Q: What is the target, and where does the binder sit?

A: It is a plasmid stabilization protein from the Bacteroidota/Chlorobiota group, possibly one domain of it. The binder, a 122-residue nanobody, is modelled against a mostly helical site that includes part of a strand. All structures and binding effects here are computed, not measured, and may be mistaken.

Q: The target sequence is: MTYEISFSKKAKKELFALPTQTIERIVSAIGDLAENPRPRGCKKLEASETYRIAVGDYRIIYDIADKIRIVTIIKIGHRKEVYRS

The starting nanobody is: QVQLVESGGGLVQAGGSLRLSCAASGRIDSLIFEAWFRRAPGKEREFVAAIFGIGGFTYYTDSVKGRFTISRDHAKNTVSLQMNSLRPEDTAVYYCAAYDIDKFFAKATTSWGQGTRVTVSA

A model of the two together, with the target as the first chain:
């Protein structure tokens, strides 16, 4: 059963501030989370269900709610900046 | 696979309006978002507007905010871009894109239309 993909308000802004080529690569990786929210190479960031995946120099921070089968994209940013608030 | 066909382009004077439509045919299993991009002569394709599958939230590039409105008619399987207060710098080929999750192949897919030309004269 597939997960639904949701975006935080911040992640929407961050996504569309990127170059068009980068948007396409990131959305492809995000879309794949619907079938496998814990792909090979993902990293769990906390004791909670918060994860990150890498797409080139960019990082996608997301939460997984397995009970309701929703993946929420929290932040998208360059690896040097994405962990800063 | 989804096939997208844009329509509604044309020649219009500055300050005028056009409404672009994007008709989707085929299967859309789990839509992430649909978007409009544009490409002016000699330039790279740039983002214009998006409408998300869940919640219908919209997002616009700064240069079109307040002038363009993206909307989706689920019954007709169409996405529209209402363009008001057009300026010569809006002249471009406008492309519709759908970012979808294909449940059969378990992967994200992107579909593009062939584009519709918009020319805004001074």

How do I follow the changes?

A: Numbering runs sequentially along each chain, without an antibody scheme. Mutations always belong to the binder, and the residues they touch to the target. Each candidate is built on the best design so far, the template, and replaces it only if predicted to bind better.

Q: In CDR1, I32 rests on target F7; in CDR2, Y59 lies against target K13 and F16. Does predicted binding survive I32G+Y59I intact?

A: No, it weakens sharply, and the binder cannot be placed reliably. Losing a hydrophobic side chain and an aromatic ring probably removes needed packing, though either mutation could be responsible.

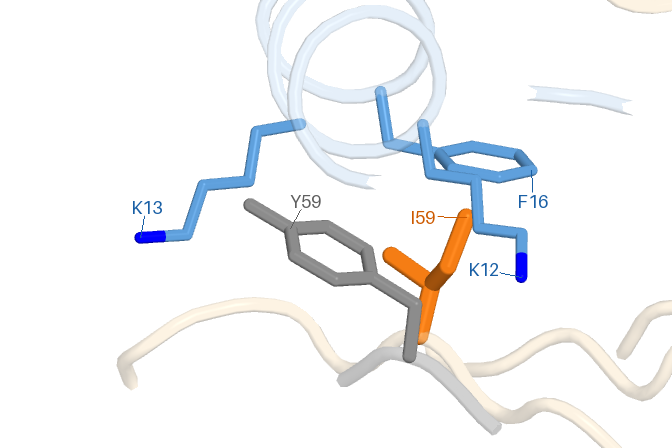
Y59I is overlaid on the earlier pose, with the old side chain gray, the new one orange, and target K12, K13 and F16 blue. Here and below, any dashes link polar atoms that lie close in one sampled model; the text goes by what most predictions agree on, which may be fewer bonds.

Q: F33 in CDR1 touches target F16 and V27, and Y59 touches K13 and F16. True or false: F33I+Y59G would cost some binding.

A: True, much of the predicted binding is lost. No dependable pose emerges, perhaps because two rings around target F16 disappear together.

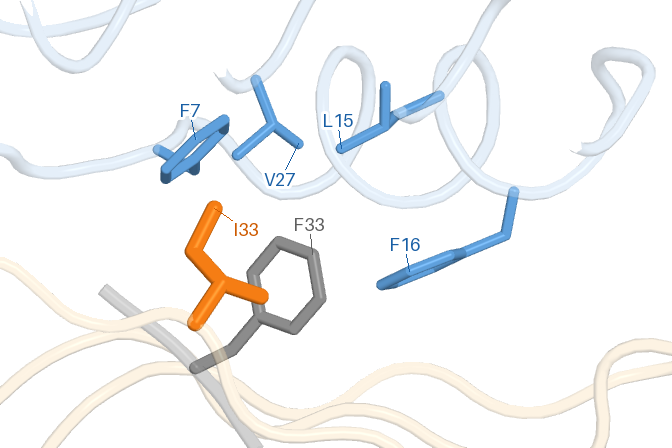
F33I is shown with target F7, L15, F16 and V27.

Q: Y99 in CDR3 meets target E24 and V27, while F33 meets F16 and V27. True or false: F33V+Y99R binds less tightly than the template.

A: True, it is predicted to bind far less tightly, and its placement is uncertain. A small valine and a charged arginine may cover target V27 poorly.

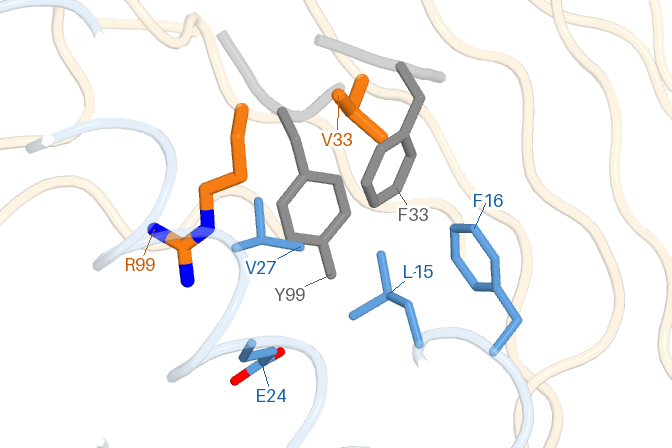
Y99R+F33V is shown with target L15, F16, E24 and V27.

Q: What consequence does Y99R+K103R have? Y99 leans on target E24 and V27, and K103, also in CDR3, only grazes T2.

A: Predicted binding becomes much weaker, with no trustworthy pose. Y99R is the likelier cause, since it recurs and K103 has little contact to lose. A nearby glutamate apparently does not make this a good place for arginine.

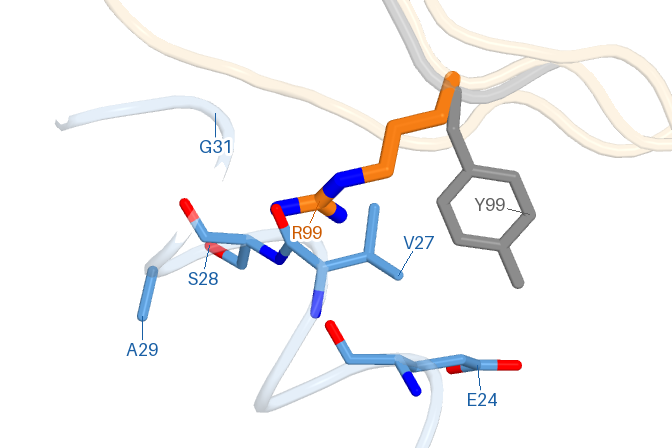
Y99R is overlaid on the earlier pose beside target E24, V27 and S28.

Q: F33 contacts target F16 and V27, and I54 in CDR2 contacts E4 on the strand. Does binding survive F33M+I54R intact?

A: No, it is predicted to weaken greatly, leaving the new contacts unclear. Methionine is hydrophobic but may not substitute for a flat ring, and I54R could also contribute.

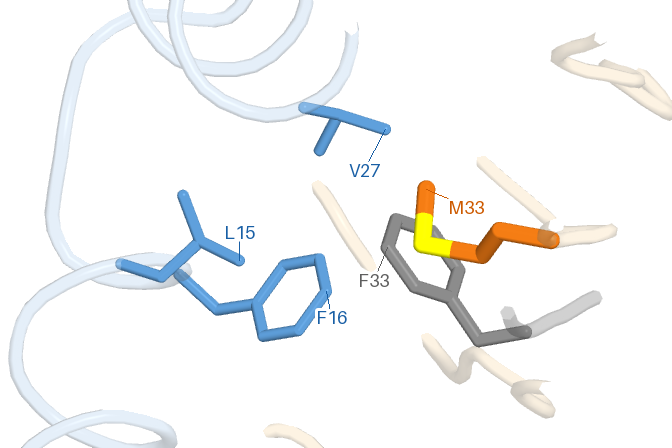
F33M is shown with target L15, F16 and V27.

Q: F57 in CDR2 lies against target K12, and A106 in CDR3 against E35. True or false: F57D+A106G would cost some binding.

A: False; it gains a great deal of predicted binding and becomes the template. D57 forms a salt bridge with target K12, while G106 just brushes D32 and E35. Pairing the lysine with an opposite charge is a plausible reason, although the glycine's share cannot be separated.

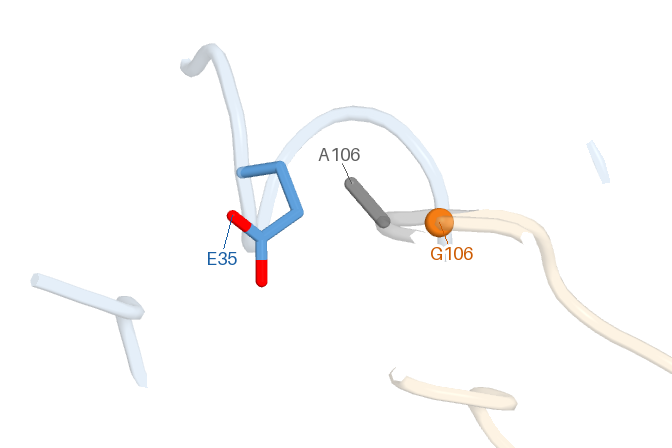
A106G is shown with target E35.

Q: Y99 sits against target E24 and V27, while F105 in CDR3 has no lasting contact. True or false: Y99F+F105T binds less tightly than the template.

A: False; it is predicted to bind more tightly, and both mutations carry forward. F99 keeps the same partners, and T105 makes no steady contact either. The contacts do not explain the gain, though shedding a hydroxyl may make the ring easier to bury.

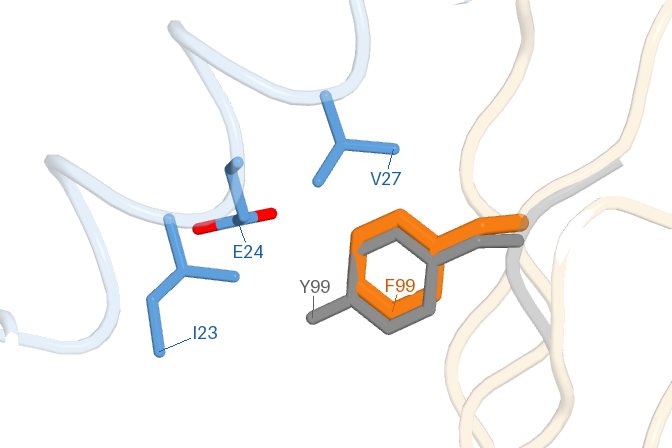
Y99F is shown with target I23, E24 and V27.

Q: Y59 now touches target K12, K13 and F16, and F99 touches E24 and V27. What does Y59W+F99Y do to binding?

A: Predicted binding becomes weaker, so the template stays. W59 keeps its partners and also reaches target K9, while Y99 contacts what F99 did. The restored hydroxyl or the bulkier ring may be the cost; a wider reach does not guarantee a gain.

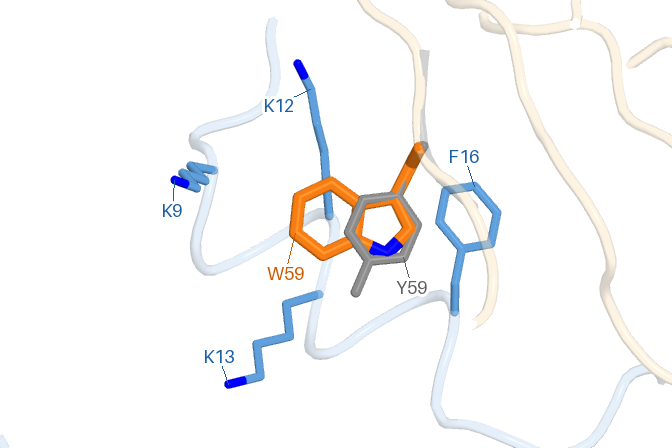
Y59W is shown with target K9, K12, K13 and F16.

Q: I54 rests on target E4, and G106 skims G31, D32 and E35. Does binding survive I54N+G106N intact?

A: Yes, predicted binding is about the same, so neither is adopted. N54 adds a hydrogen bond to its packing on target E4, N106 settles against E35, and binder I32 picks up V27. Both positions seem to tolerate a polar amide beside these acidic residues.

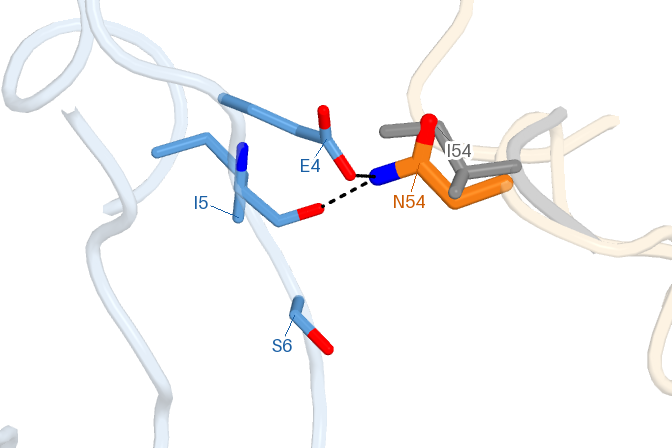
I54N is shown with target E4, I5 and S6.

Q: F52 in CDR2 nestles among target F7, K12 and F16, and D57 pairs with K12. True or false: F52W+D57E would cost some binding.

A: True, and the predicted loss is large. W52 adds target L15 and E57 keeps the salt bridge, but binder I54 leaves E4 and binder A108 loses its backbone hydrogen bond to D32. The larger side chains may push the binder out of position.

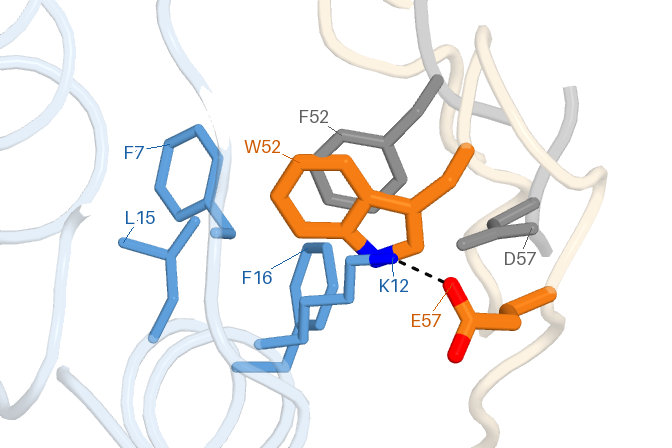
F52W+D57E is shown with target F7, K12, L15 and F16.

Q: F52 and Y59 share target K12 and F16, and also touch F7 and K13 respectively. True or false: F52Y+Y59L binds less tightly than the template.

A: True, far less tightly by prediction. Y52 hydrogen-bonds to the backbone of target K12, but L59 misses F16, and CDR3 loses packing on target E24, S28 and G31. The new bond apparently cannot offset a poorer fit.

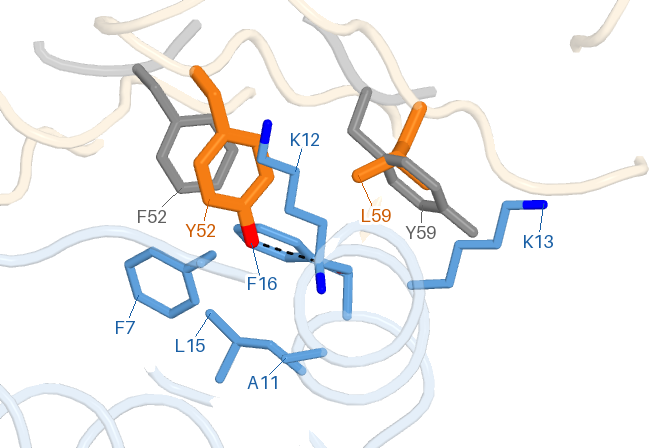
F52Y+Y59L is shown with target F7, K12, K13 and F16.

Q: I32 touches target F7. A108 in CDR3 lies on S28 and G31, with a backbone hydrogen bond to D32. What consequence does I32L+A108G have?

A: Essentially none for predicted binding, and the template stands. L32 shifts to target I5, G108 makes backbone hydrogen bonds to S28 and D32, and binder F99 gains I23. These contacts may balance the lost packing.

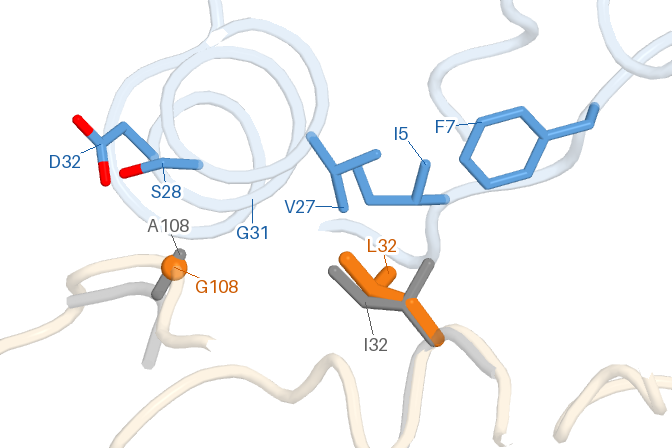
A108G+I32L is shown with target I5, F7, S28, G31 and D32.

Q: With I32 on target F7, and Y59 on K12, K13 and F16, does binding survive I32T+Y59N intact?

A: No, computed binding falls steeply. T32 has no stable contact, and N59 keeps only target F16. Binder I54 also loses E4, and A108 its bond to D32. Smaller polar residues probably leave this hydrophobic surface poorly covered.

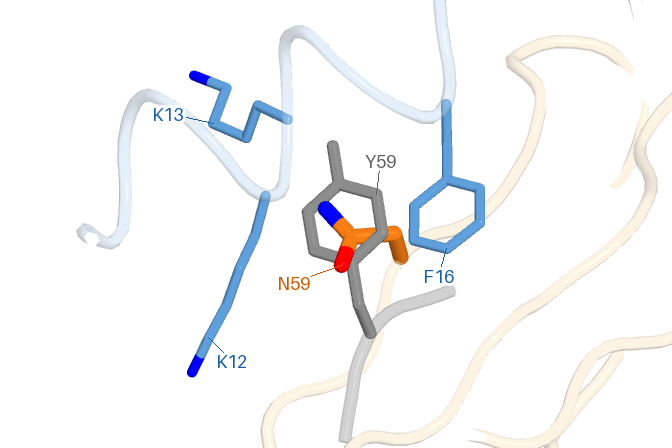
Y59N is shown with target K12, K13 and F16.

Q: A50 in CDR2 abuts target F16, and T110 in CDR3 hardly reaches E24. True or false: A50D+T110N would cost some binding.

A: True, a heavy loss is predicted. D50 still touches target F16 and forms a salt bridge with K12, while N110 remains marginal. However, binder F52 loses F16, and framework residues F37 and R45 let go of target T20. Burying a charge beside that ring may cost more than the bridge returns.

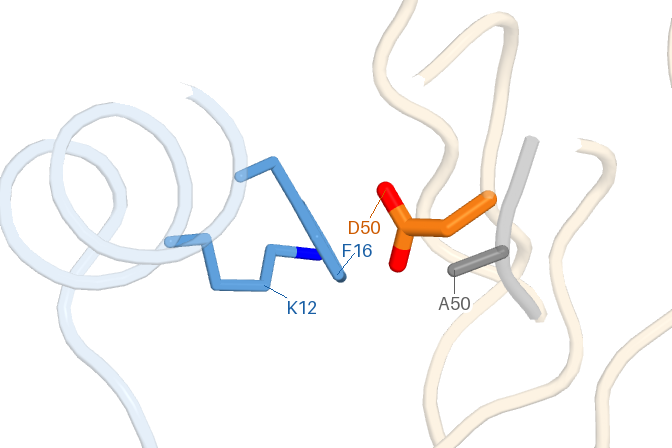
A50D is shown with target K12 and F16.

Q: In CDR3, T105 has no steady partner and K107 grazes target D32. True or false: T105F+K107R binds less tightly than the template.

A: False; predicted binding is roughly equal, and the template is kept. F105 finds no partner, and R107 still only grazes target D32. Restoring F105 at no apparent cost hints that Y99F drove the earlier gain.

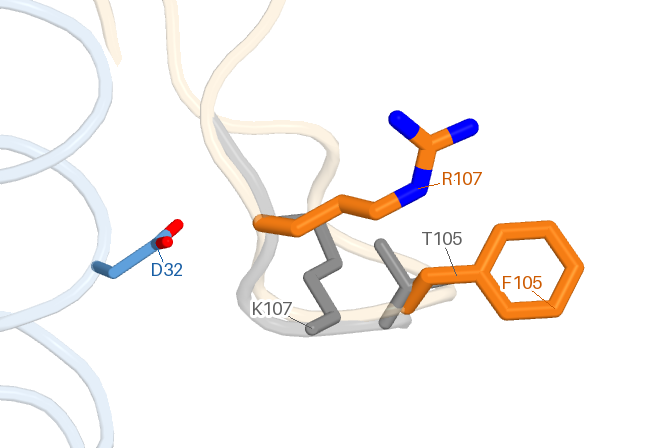
K107R+T105F is shown with target D32.

Q: A50 touches target F16, and F52 touches F7, K12 and F16. How does A50G+F52I affect binding?

A: Modelled binding becomes much weaker. G50 loses steady contact and I52 no longer reaches target F7. Elsewhere, packing on target E4 and E24 and the backbone bond to D32 disappear. Shrinking both residues likely leaves a gap around target F16.

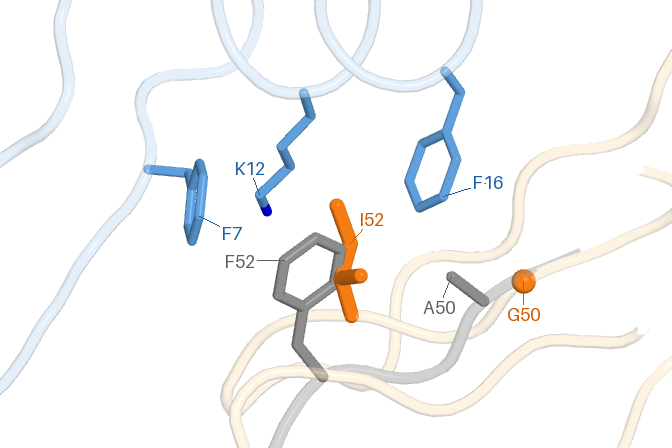
F52I+A50G is shown with target F7, K12 and F16.

Q: I101 in CDR3 covers target G31 and A34, while F52 meets F7, K12 and F16. Does binding survive F52W+I101V intact?

A: No, it is expected to weaken severely. W52 again adds target L15, and V101 loses A34. With both tryptophan candidates faring badly, excess bulk at 52 is a reasonable suspect, though neither isolates it.

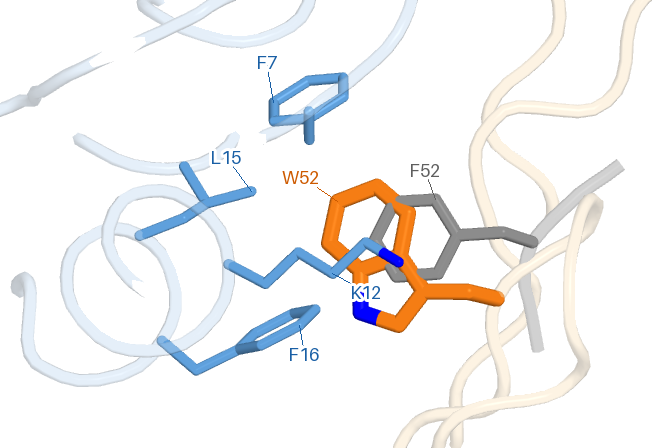
F52W is shown with target F7, K12, L15 and F16.

Q: I54 contacts target E4, and A108 contacts S28, G31 and D32. True or false: I54T+A108G would cost some binding.

A: False; predicted binding is retained, without displacing the template. T54 scarcely touches target E4, G108 again bonds through its backbone to S28 and D32, and binder F99 gains I23. Close packing at 54 seems dispensable here.

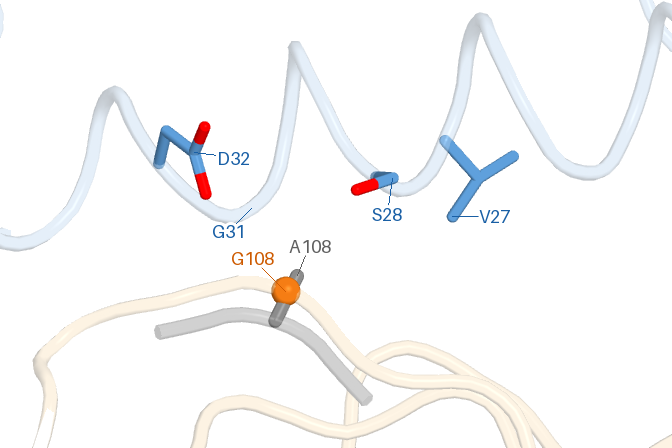
A108G is shown with target V27, S28, G31 and D32.

Q: F52 lies among target F7, K12 and F16, and T110 brushes E24. True or false: F52D+T110R binds less tightly than the template.

A: True, it is predicted to bind far less tightly. D52 forms a salt bridge with target K12, and R110 with E24. Yet D52 gives up F7 and F16, binder D57 loses its own bridge, and binder F33 and I54 lose L15 and E4 respectively. Charge pairs probably cannot replace the aromatic packing, and the aspartates may compete for one lysine.

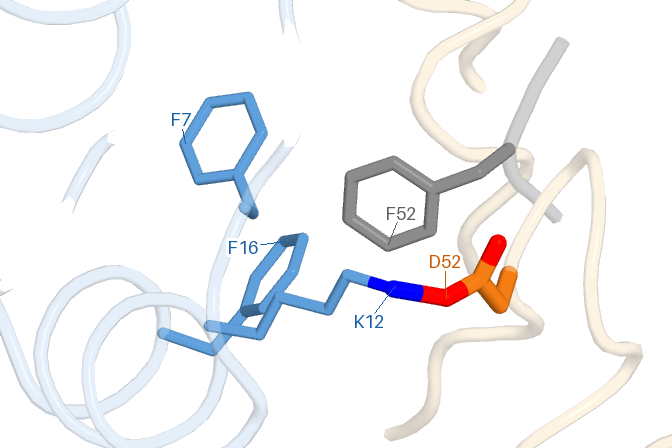
F52D is shown with target F7, K12 and F16.

Q: Which design is best overall?

A: The one carrying F57D+Y99F+F105T+A106G, which is predicted to bind far better than the start and has a confidently modelled interface. Its sequence is: QVQLVESGGGLVQAGGSLRLSCAASGRIDSLIFEAWFRRAPGKEREFVAAIFGIGGDTYYTDSVKGRFTISRDHAKNTVSLQMNSLRPEDTAVYYCAAFDIDKFTGKATTSWGQGTRVTVSA

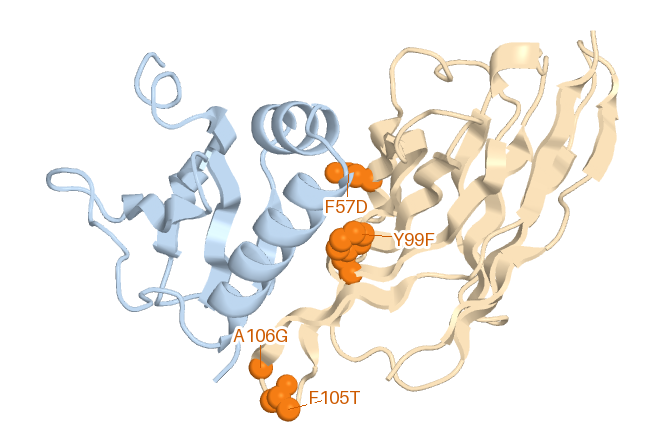
The whole final complex shows the target in pale blue and the binder in pale orange, with side chains that differ from the start as orange spheres.

Q: What does this target want from a binder?

A: The predictions favor a snug hydrophobic enclosure for target F16, built from binder F33, F47, F52 and Y59 with a small A50. Binder I32 covers target F7, F99 and I101 lie along the target from E24 to A34, and framework F37, R45 and W112 hold the region around target T20. They also favor aspartate at 57, facing target K12, and a small residue at 108 whose backbone can bond to target D32. Binder positions 54 and 105 to 107 appear more forgiving.

Because the mutations come in pairs, these assignments are inferences. Still, the predictions argue against removing the rings at binder 33 and 59, replacing phenylalanine at 52, or putting charge at 50 or 99. They favor a salt bridge where the aromatic packing around target F16 stays intact.